Scientist: The target is a BrnT family toxin from Alphaproteobacteria: MDDRWTWDPIKAERNLAKHRVSFELAALVFQDPMQLTFDDPERSEMRFRTLGSVGGAVLVVAHTCPTETEPGRIISARRATPRERRMYHEKP

The starting nanobody, numbered sequentially, is: QVQLVETGGGLVQAGGSLRLSCAASGSTVSTYAMGWFRQAPGKEREFVATINRNGGRTYYADSVKGRFTISRDNGKNMVYLQMHSLKPEDTAIYYCAASAFYNTISARLYRYWGQGTQVTVSS

Predicted starting complex, target first:
């Protein structure tokens, strides 16, 4: 699996201002072996969300799917809600 | 490239048990999350269970929790689905699949798929 991630710097600045999560930090979610990835039906351009932990914080990262030839793109990132945190900690 | 072959399907009475096996060849499964999906006639393929790369985390569809167990044996390049308390609603073709993500319930993120094995649960 290609773990490389890229992003739009303007969206990264907006996301940091709005959610106080940098895309550099969000990318570390994909190194969490306990991460879980879901379909994201909210927007046509957004395909998936990944729930994972970085530095003790559980984050939700919206992104595309990396392929063998192209990196995945990070679209937004935020801290998980209490329901999402329970999902991260409770599942299986 | 990894090739996946499911075995262990068959006909079983409601309340019975089956164990499905997924044998991988062409590459080791240790770098993949592994999943089981199923498809009943006329329905969309649905998620059943996943297990992450190192086996430390599993995730189950609500409809099978407490009845099904996914496991993996990376040394033998095998993945299993142990099914208990089977119901007629569990009747479907069961597919083993592999994903480069650490763990996912999204079928669209599974790159490699087996041909499937039929499970039929009679009442």
């Amino acid at each position: 699996m290609d773990d490389r991630w890229t992003w739009d710097p303007i969206k990264a600045e907006r996301n940091l201002a709005k959610h106080r999560v940098s895309f550099e930090l969000a990318a570390l979610v994909f190194q969490d072996p306990m991460q879980l990835t879901f379909d994201d039906p909210e927007r046509s351009e957004m395909r998936f969300r990944t729930l994972g932990s970085v530095g003790g914080a559980v984050l939700v990262v919206a992104h595309t799917c990396p392929t063998e030839t192209e990196p995945g793109r990070i679209i937004s990132a935020r801290r998980a809600t209490p329901r999402e945190r329970r999902m991260y900690h409770e599942k299986p | 490239q990894v090739q996946l072959v499911e075995t262990g399907g068959g006909l079983v009475q409601a309340g019975g048990s089956l164990r499905l096996s997924c044998a991988a060849s062409g590459s080791t499964v240790s770098t993949y999350a592994m999943g089981w999906f199923r498809q009943a006639p006329g329905k969309e393929r649905e998620f059943v269970a996943t297990i992450n790369r190192n086996g430390g985390r599993t995730y189950y569809a609500d409809s099978v929790k407490g009845r099904f167990t996914i496991s993996r044996d990376n040394g033998k390049n095998m993945v299993y689905l142990q099914m208990h308390s089977l119901k007629p609603e569990d009747t479907a073709i069961y597919y083993c699949a592999a994903s480069a993500f650490y763990n996912t319930i999204s079928a669209r993120l599974y790159r490699y798929w087996g041909q499937g094995t039929q499970v039929t649960v009679s009442s």

All structures and binding outcomes here are computer predictions, not measurements.

Does Y to F at position 112 make the nanobody stickier?

Colleague: No, it is predicted to be about equally sticky. Neither ring makes steady target contact from this CDR3 position, so the starting design remains the parent sequence.

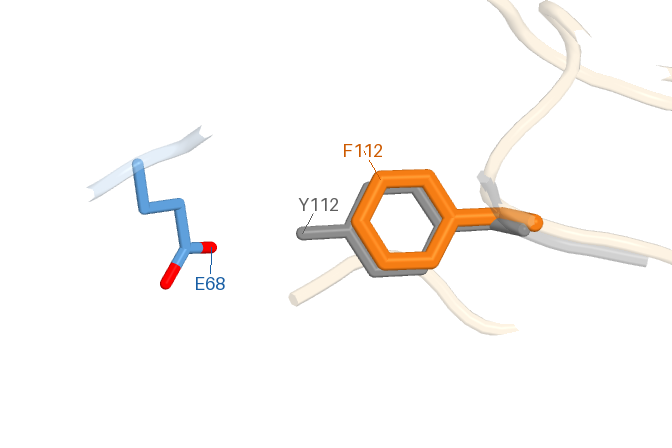
Y to F at position 112 near target E68, with the old side chain gray, the new orange and target residues blue. Only one of the repeated predictions is pictured each time, with dashes for its possible hydrogen bonds; only those that persist from model to model count as bonds in the text.

Scientist: Do G to D at position 56, T to I at 58, Y to F at 102 and I to T at 105 weaken binding?

Colleague: No, predicted binding is stronger, and this becomes the parent sequence. In CDR2, D56 still only grazes target M34, while I58 settles against P92. In CDR3, F102 leaves target P33 and Q35 for W5, F30, T37, H63 and P66, and T105 preserves the backbone hydrogen bond to target T37. No single edit can take the credit.

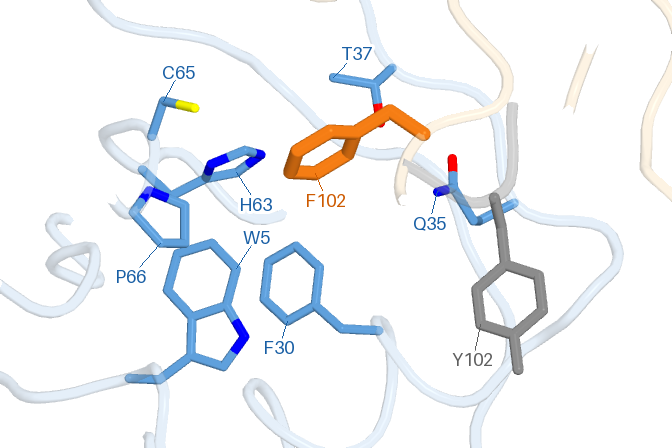
Y to F at position 102, with target W5, F30, T37 and H63.

Scientist: Gain, loss or no change from S to G at position 106?

Colleague: A large predicted loss. Serine hydrogen-bonds to target D39 and rests against F48. Glycine does neither, and may also loosen the loop.

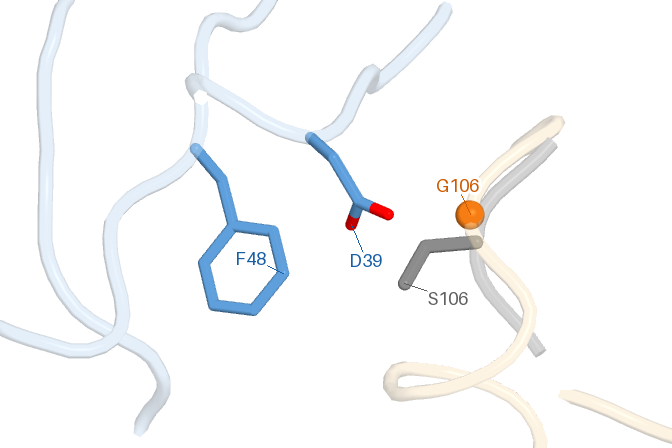
S to G at position 106, with target D39 and F48.

Scientist: Does F to V at position 102 make it stickier?

Colleague: No, predicted binding is about the same, so the parent sequence stays. Valine trades the patch around target W5 and F30 for P33 and Q35, suggesting the ring is dispensable.

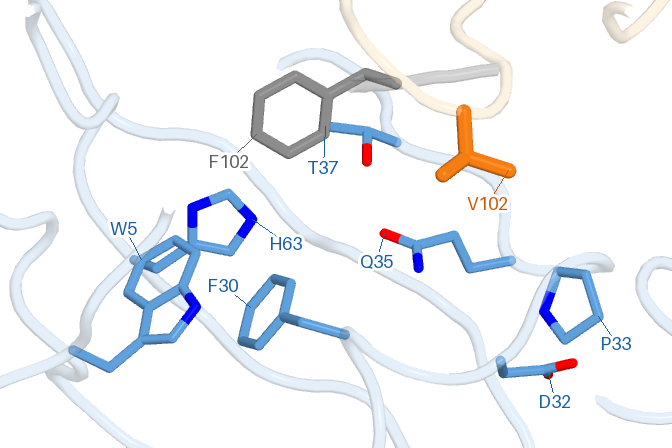
F to V at position 102, with target W5, F30, P33 and Q35.

Scientist: Does N to Y at position 103 make it a weaker binder?

Colleague: Yes, much weaker in the prediction. Tyrosine keeps the backbone bond to target T37 and adds contact with Q35 and L36, but binder R57 loses hydrogen bonds to target M34 and M87. The rigid ring may disturb its neighbors.

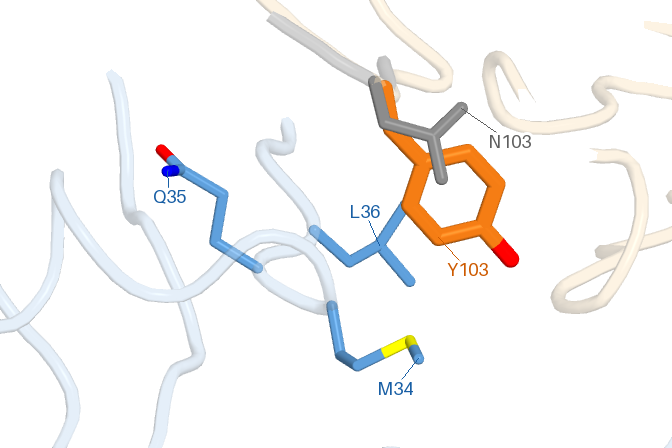
N to Y at position 103, with target M34, Q35 and L36.

Scientist: Gain, loss or no change from N to H at position 52 with I to L at 58?

Colleague: A large computed loss. Both CDR2 positions keep their partners, target P33 and P92, and H52 adds M34. However, binder R57 loses two hydrogen bonds and Y59 leaves target F38, so the cost may be indirect.

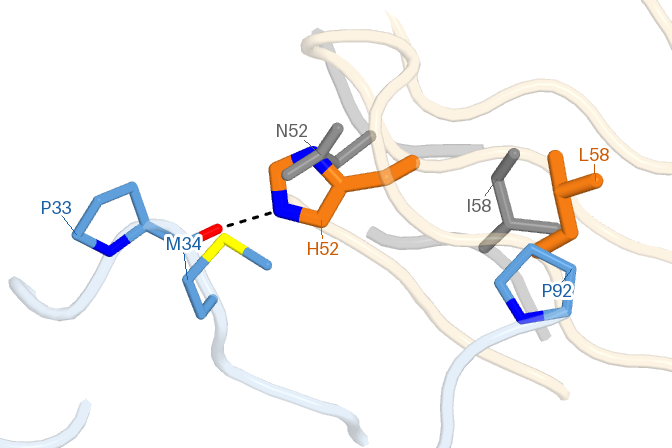
N to H at position 52 and I to L at 58, with target P33, M34 and P92.

Scientist: Do D to T at position 56, R to Q at 57, F to Y at 101 and L to Q at 109 make it stickier?

Colleague: No, far less sticky by prediction, with no reliable binding arrangement. The edits remove R57, which bonds to the backbone of target M34, M87, Y88 and E90, and L109, which lies against F48 and C65. Either could matter.

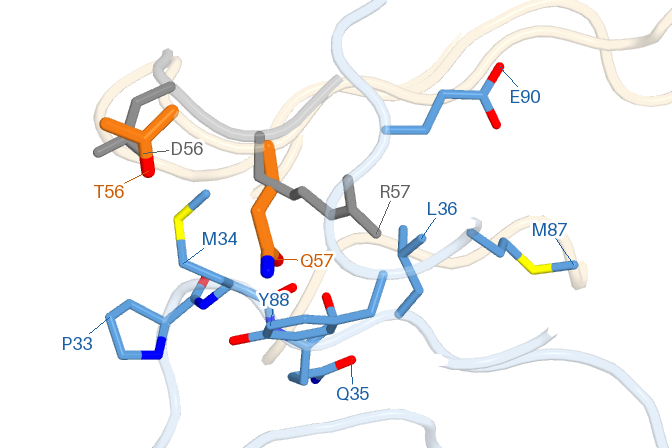
R to Q at position 57 and D to T at 56, overlaid on the earlier pose, with target M34, M87, Y88 and E90.

Scientist: Is binding weaker with Y to F at position 59, F to G at 102, N to I at 103 and S to G at 106?

Colleague: Yes, it is modelled as much weaker, and the placement is uncertain. Losing S106's bond to target D39 may be enough, since that edit is costly alone. The others cannot be judged separately.

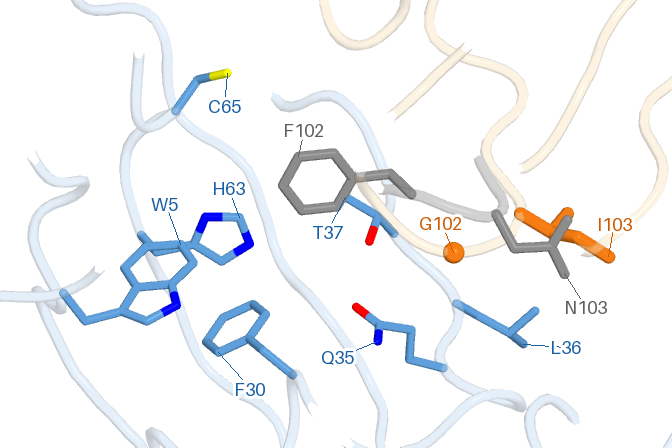
F to G at position 102 and N to I at 103, with target W5, F30, L36 and T37.

Scientist: Gain, loss or no change from T to D at position 105?

Colleague: A large predicted loss. Aspartate still touches target F38 but loses the backbone bond to T37. A negative charge probably sits poorly beside that ring and the acidic D39.

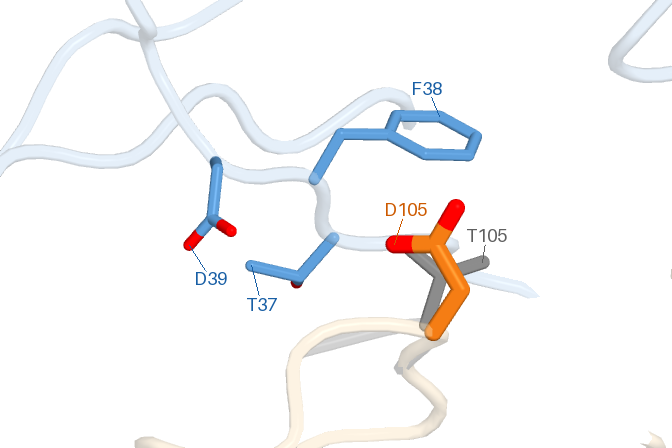
T to D at position 105, with target T37, F38 and D39.

Scientist: Does T to Y at position 104 make it stickier?

Colleague: No, predicted binding falls sharply, with no dependable pose. Threonine nestles against target T37 and hydrogen-bonds to its backbone, in a space probably too tight for tyrosine.

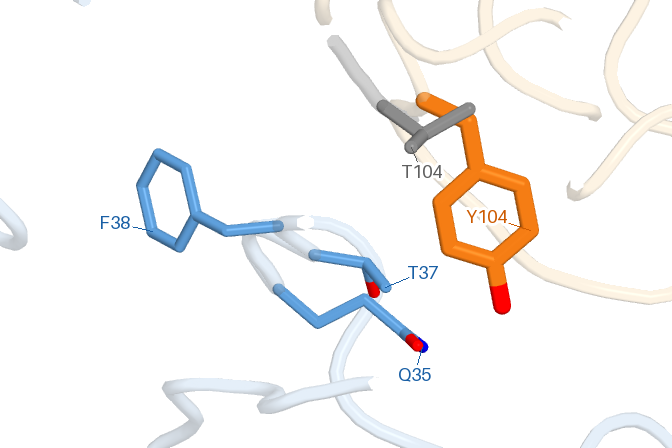
T to Y at position 104, with target Q35, T37 and F38.

Scientist: Does Y to W at position 59 weaken binding?

Colleague: No, computed binding is essentially unchanged, and the edit is not kept. The larger CDR2 ring holds target L36 and exchanges F38 for M87 and E90, apparently an even trade.

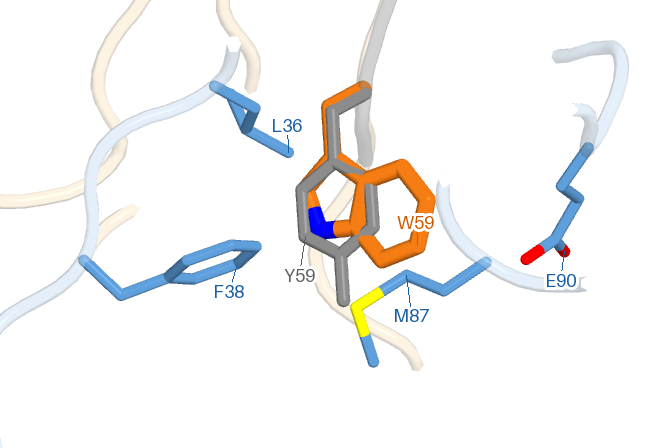
Y to W at position 59, with target L36, F38, M87 and E90.

Scientist: Gain, loss or no change from F to M at position 101, F to L at 102, R to S at 108 and L to G at 109?

Colleague: A large predicted loss, without a trustworthy pose. Binder R108 and L109 both cover target F48, and shrinking them together plausibly exposes it, though all four edits are suspects.

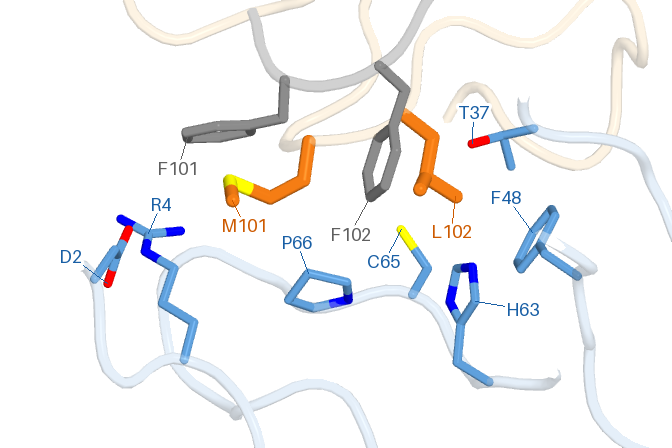
F to L at position 102 and F to M at 101, with target R4, T37, H63 and P66.

Scientist: Does N to E at position 52 make it stickier?

Colleague: No, it is predicted to be less sticky. Asparagine hydrogen-bonds to the backbone of target P33. Glutamate's side chain cannot donate such a bond and only brushes that residue.

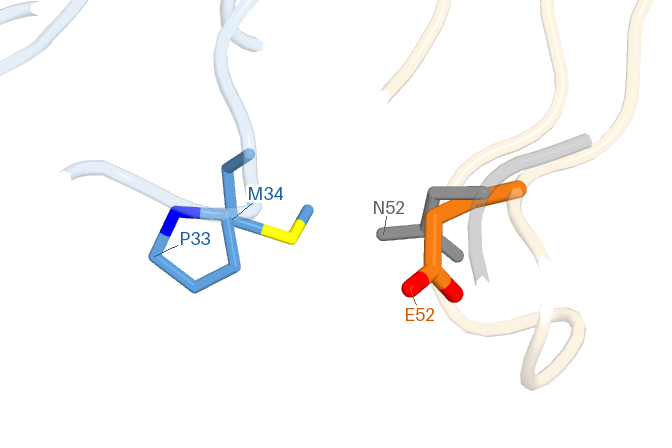
N to E at position 52, with target P33 and M34.

Scientist: Do T to L at position 104 and L to N at 109 weaken binding?

Colleague: Yes, greatly in the prediction, and no pose is convincing. Leucine lacks threonine's hydroxyl for bonding to target T37, while asparagine is a polar replacement beside F48 and C65. Either could be responsible.

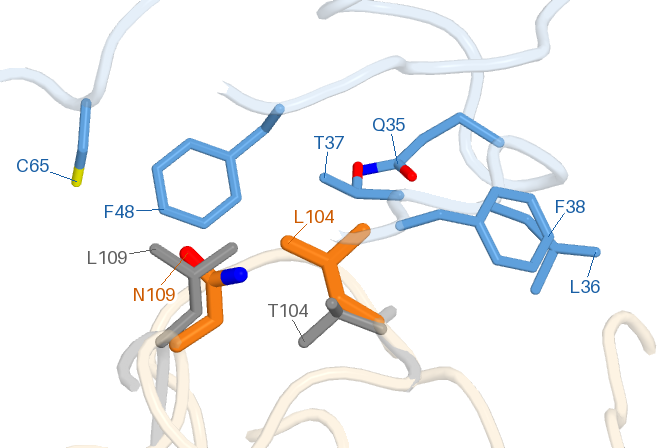
L to N at position 109 and T to L at 104, overlaid on the earlier pose, with target T37, F48 and C65.

Scientist: Gain, loss or no change from F to G at position 101 with L to Q at 109?

Colleague: A large modelled loss, with the placement unresolved. The ring touching target R4 disappears, as does the leucine against F48. Every variant replacing L109 fares badly, though none changes it alone.

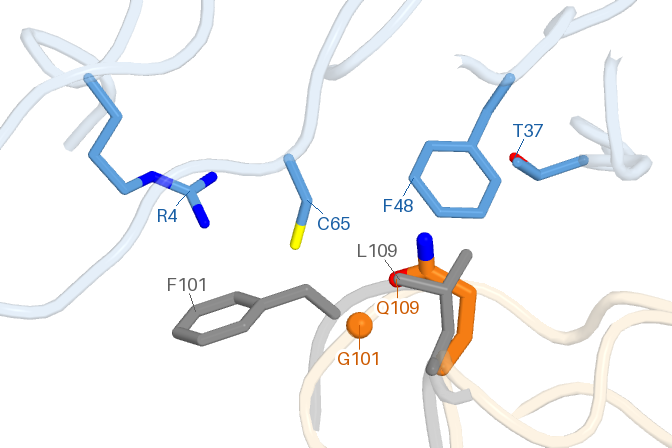
L to Q at position 109 and F to G at 101, overlaid on the earlier pose, with target R4, F48 and C65.

Scientist: Does N to R at position 103 make it stickier?

Colleague: Yes, predicted stickier, and this becomes the parent sequence. Arginine keeps the backbone pairing with target T37, extends it to Q35, touches L36 and hydrogen-bonds to the backbone of M34 and Y88. Its flexible reach probably helps where tyrosine cannot. Binder N52 releases target P33, and R57 shifts toward target H89 and K91.

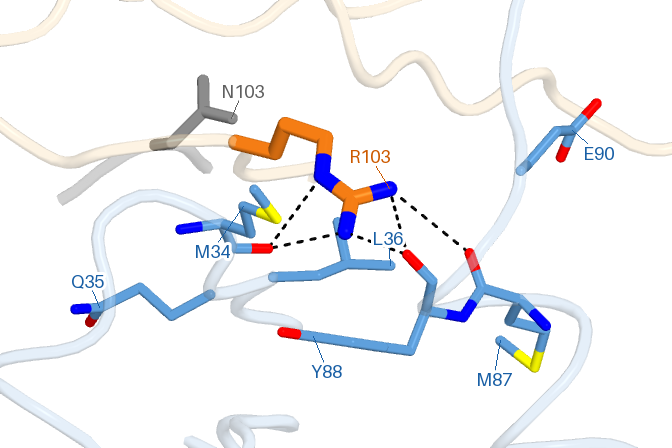
N to R at position 103, with target M34, Q35, L36 and Y88.

Scientist: Do F to G at position 102 and R to V at 108 weaken binding?

Colleague: No, predicted binding strengthens, giving a new parent sequence. V108 gives up the salt bridge to target D39 but lies against hydrophobic M46 and F48. G102 sheds most contact with target P33 and Q35, perhaps making room for binder F101, which gains target F30, T37 and H63. The two contributions cannot be separated.

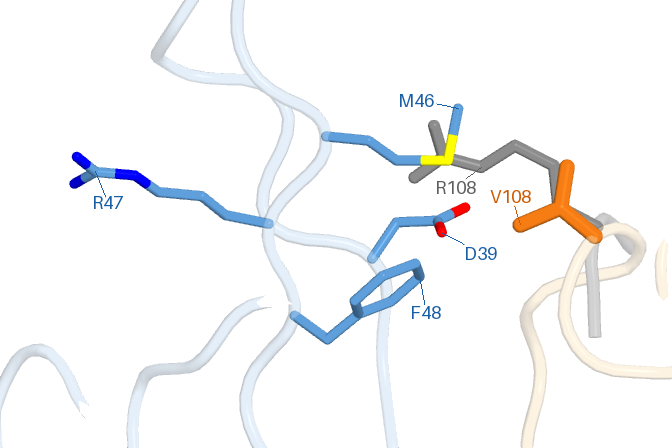
R to V at position 108, with target D39, M46 and F48.

Scientist: Gain, loss or no change from R to N at position 57, I to W at 58, T to P at 104 and T to D at 105?

Colleague: A large predicted loss. N57 loses target H89 and K91, W58 loses the backbone bond to E90, and P104 loses the bond to T37. D105 keeps its contacts here, although that edit is costly alone in an earlier variant.

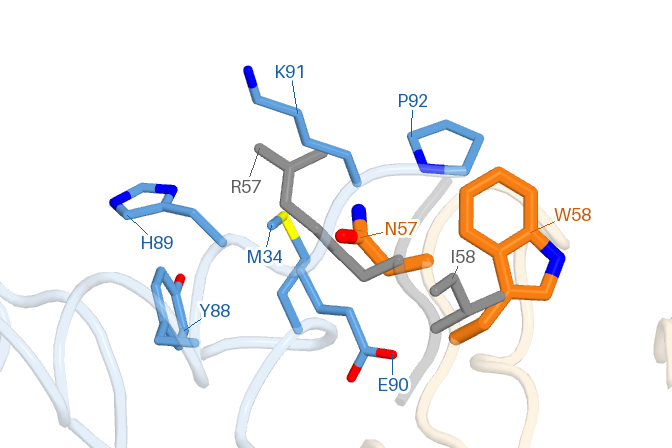
R to N at position 57 and I to W at 58, with target H89, E90, K91 and P92.

Scientist: Which design is best overall?

Colleague: The last parent sequence, predicted to bind far better than the start, with D56, I58, G102, R103, T105 and V108: QVQLVETGGGLVQAGGSLRLSCAASGSTVSTYAMGWFRQAPGKEREFVATINRNGDRIYYADSVKGRFTISRDNGKNMVYLQMHSLKPEDTAIYYCAASAFGRTTSAVLYRYWGQGTQVTVSS

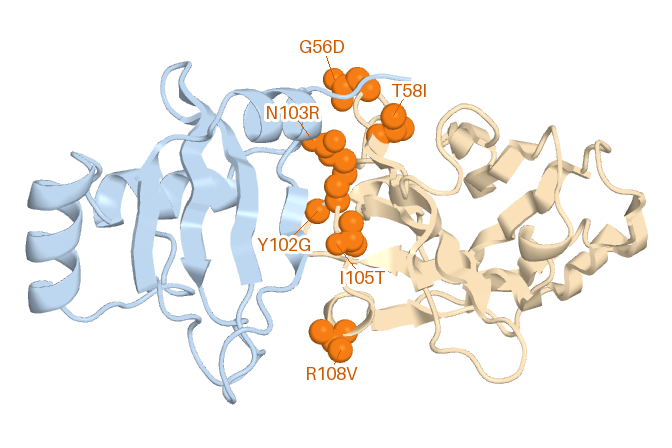
The final complex, with the target pale blue, the binder pale orange and changed side chains as orange spheres.

Scientist: What does this target want from a binder?

Colleague: The predictions favor CDR3 pairing with the target backbone at Q35 and T37. That stretch prefers a long hydrogen-bond donor at binder position 103, small polar threonines at 104 and 105, and serine at 106 for target D39. Hydrophobic V108 and L109 cover target F48, F101 meets target W5 and F30, and R111 pairs with target E68. In CDR2, R57 and I58 hold the target's tail, with an aromatic at 59 against target L36. Position 102 can be small. The predictions disfavor tyrosine at 103 or 104, aspartate at 105, glycine at 106, glutamate at 52 and, less certainly, replacing L109.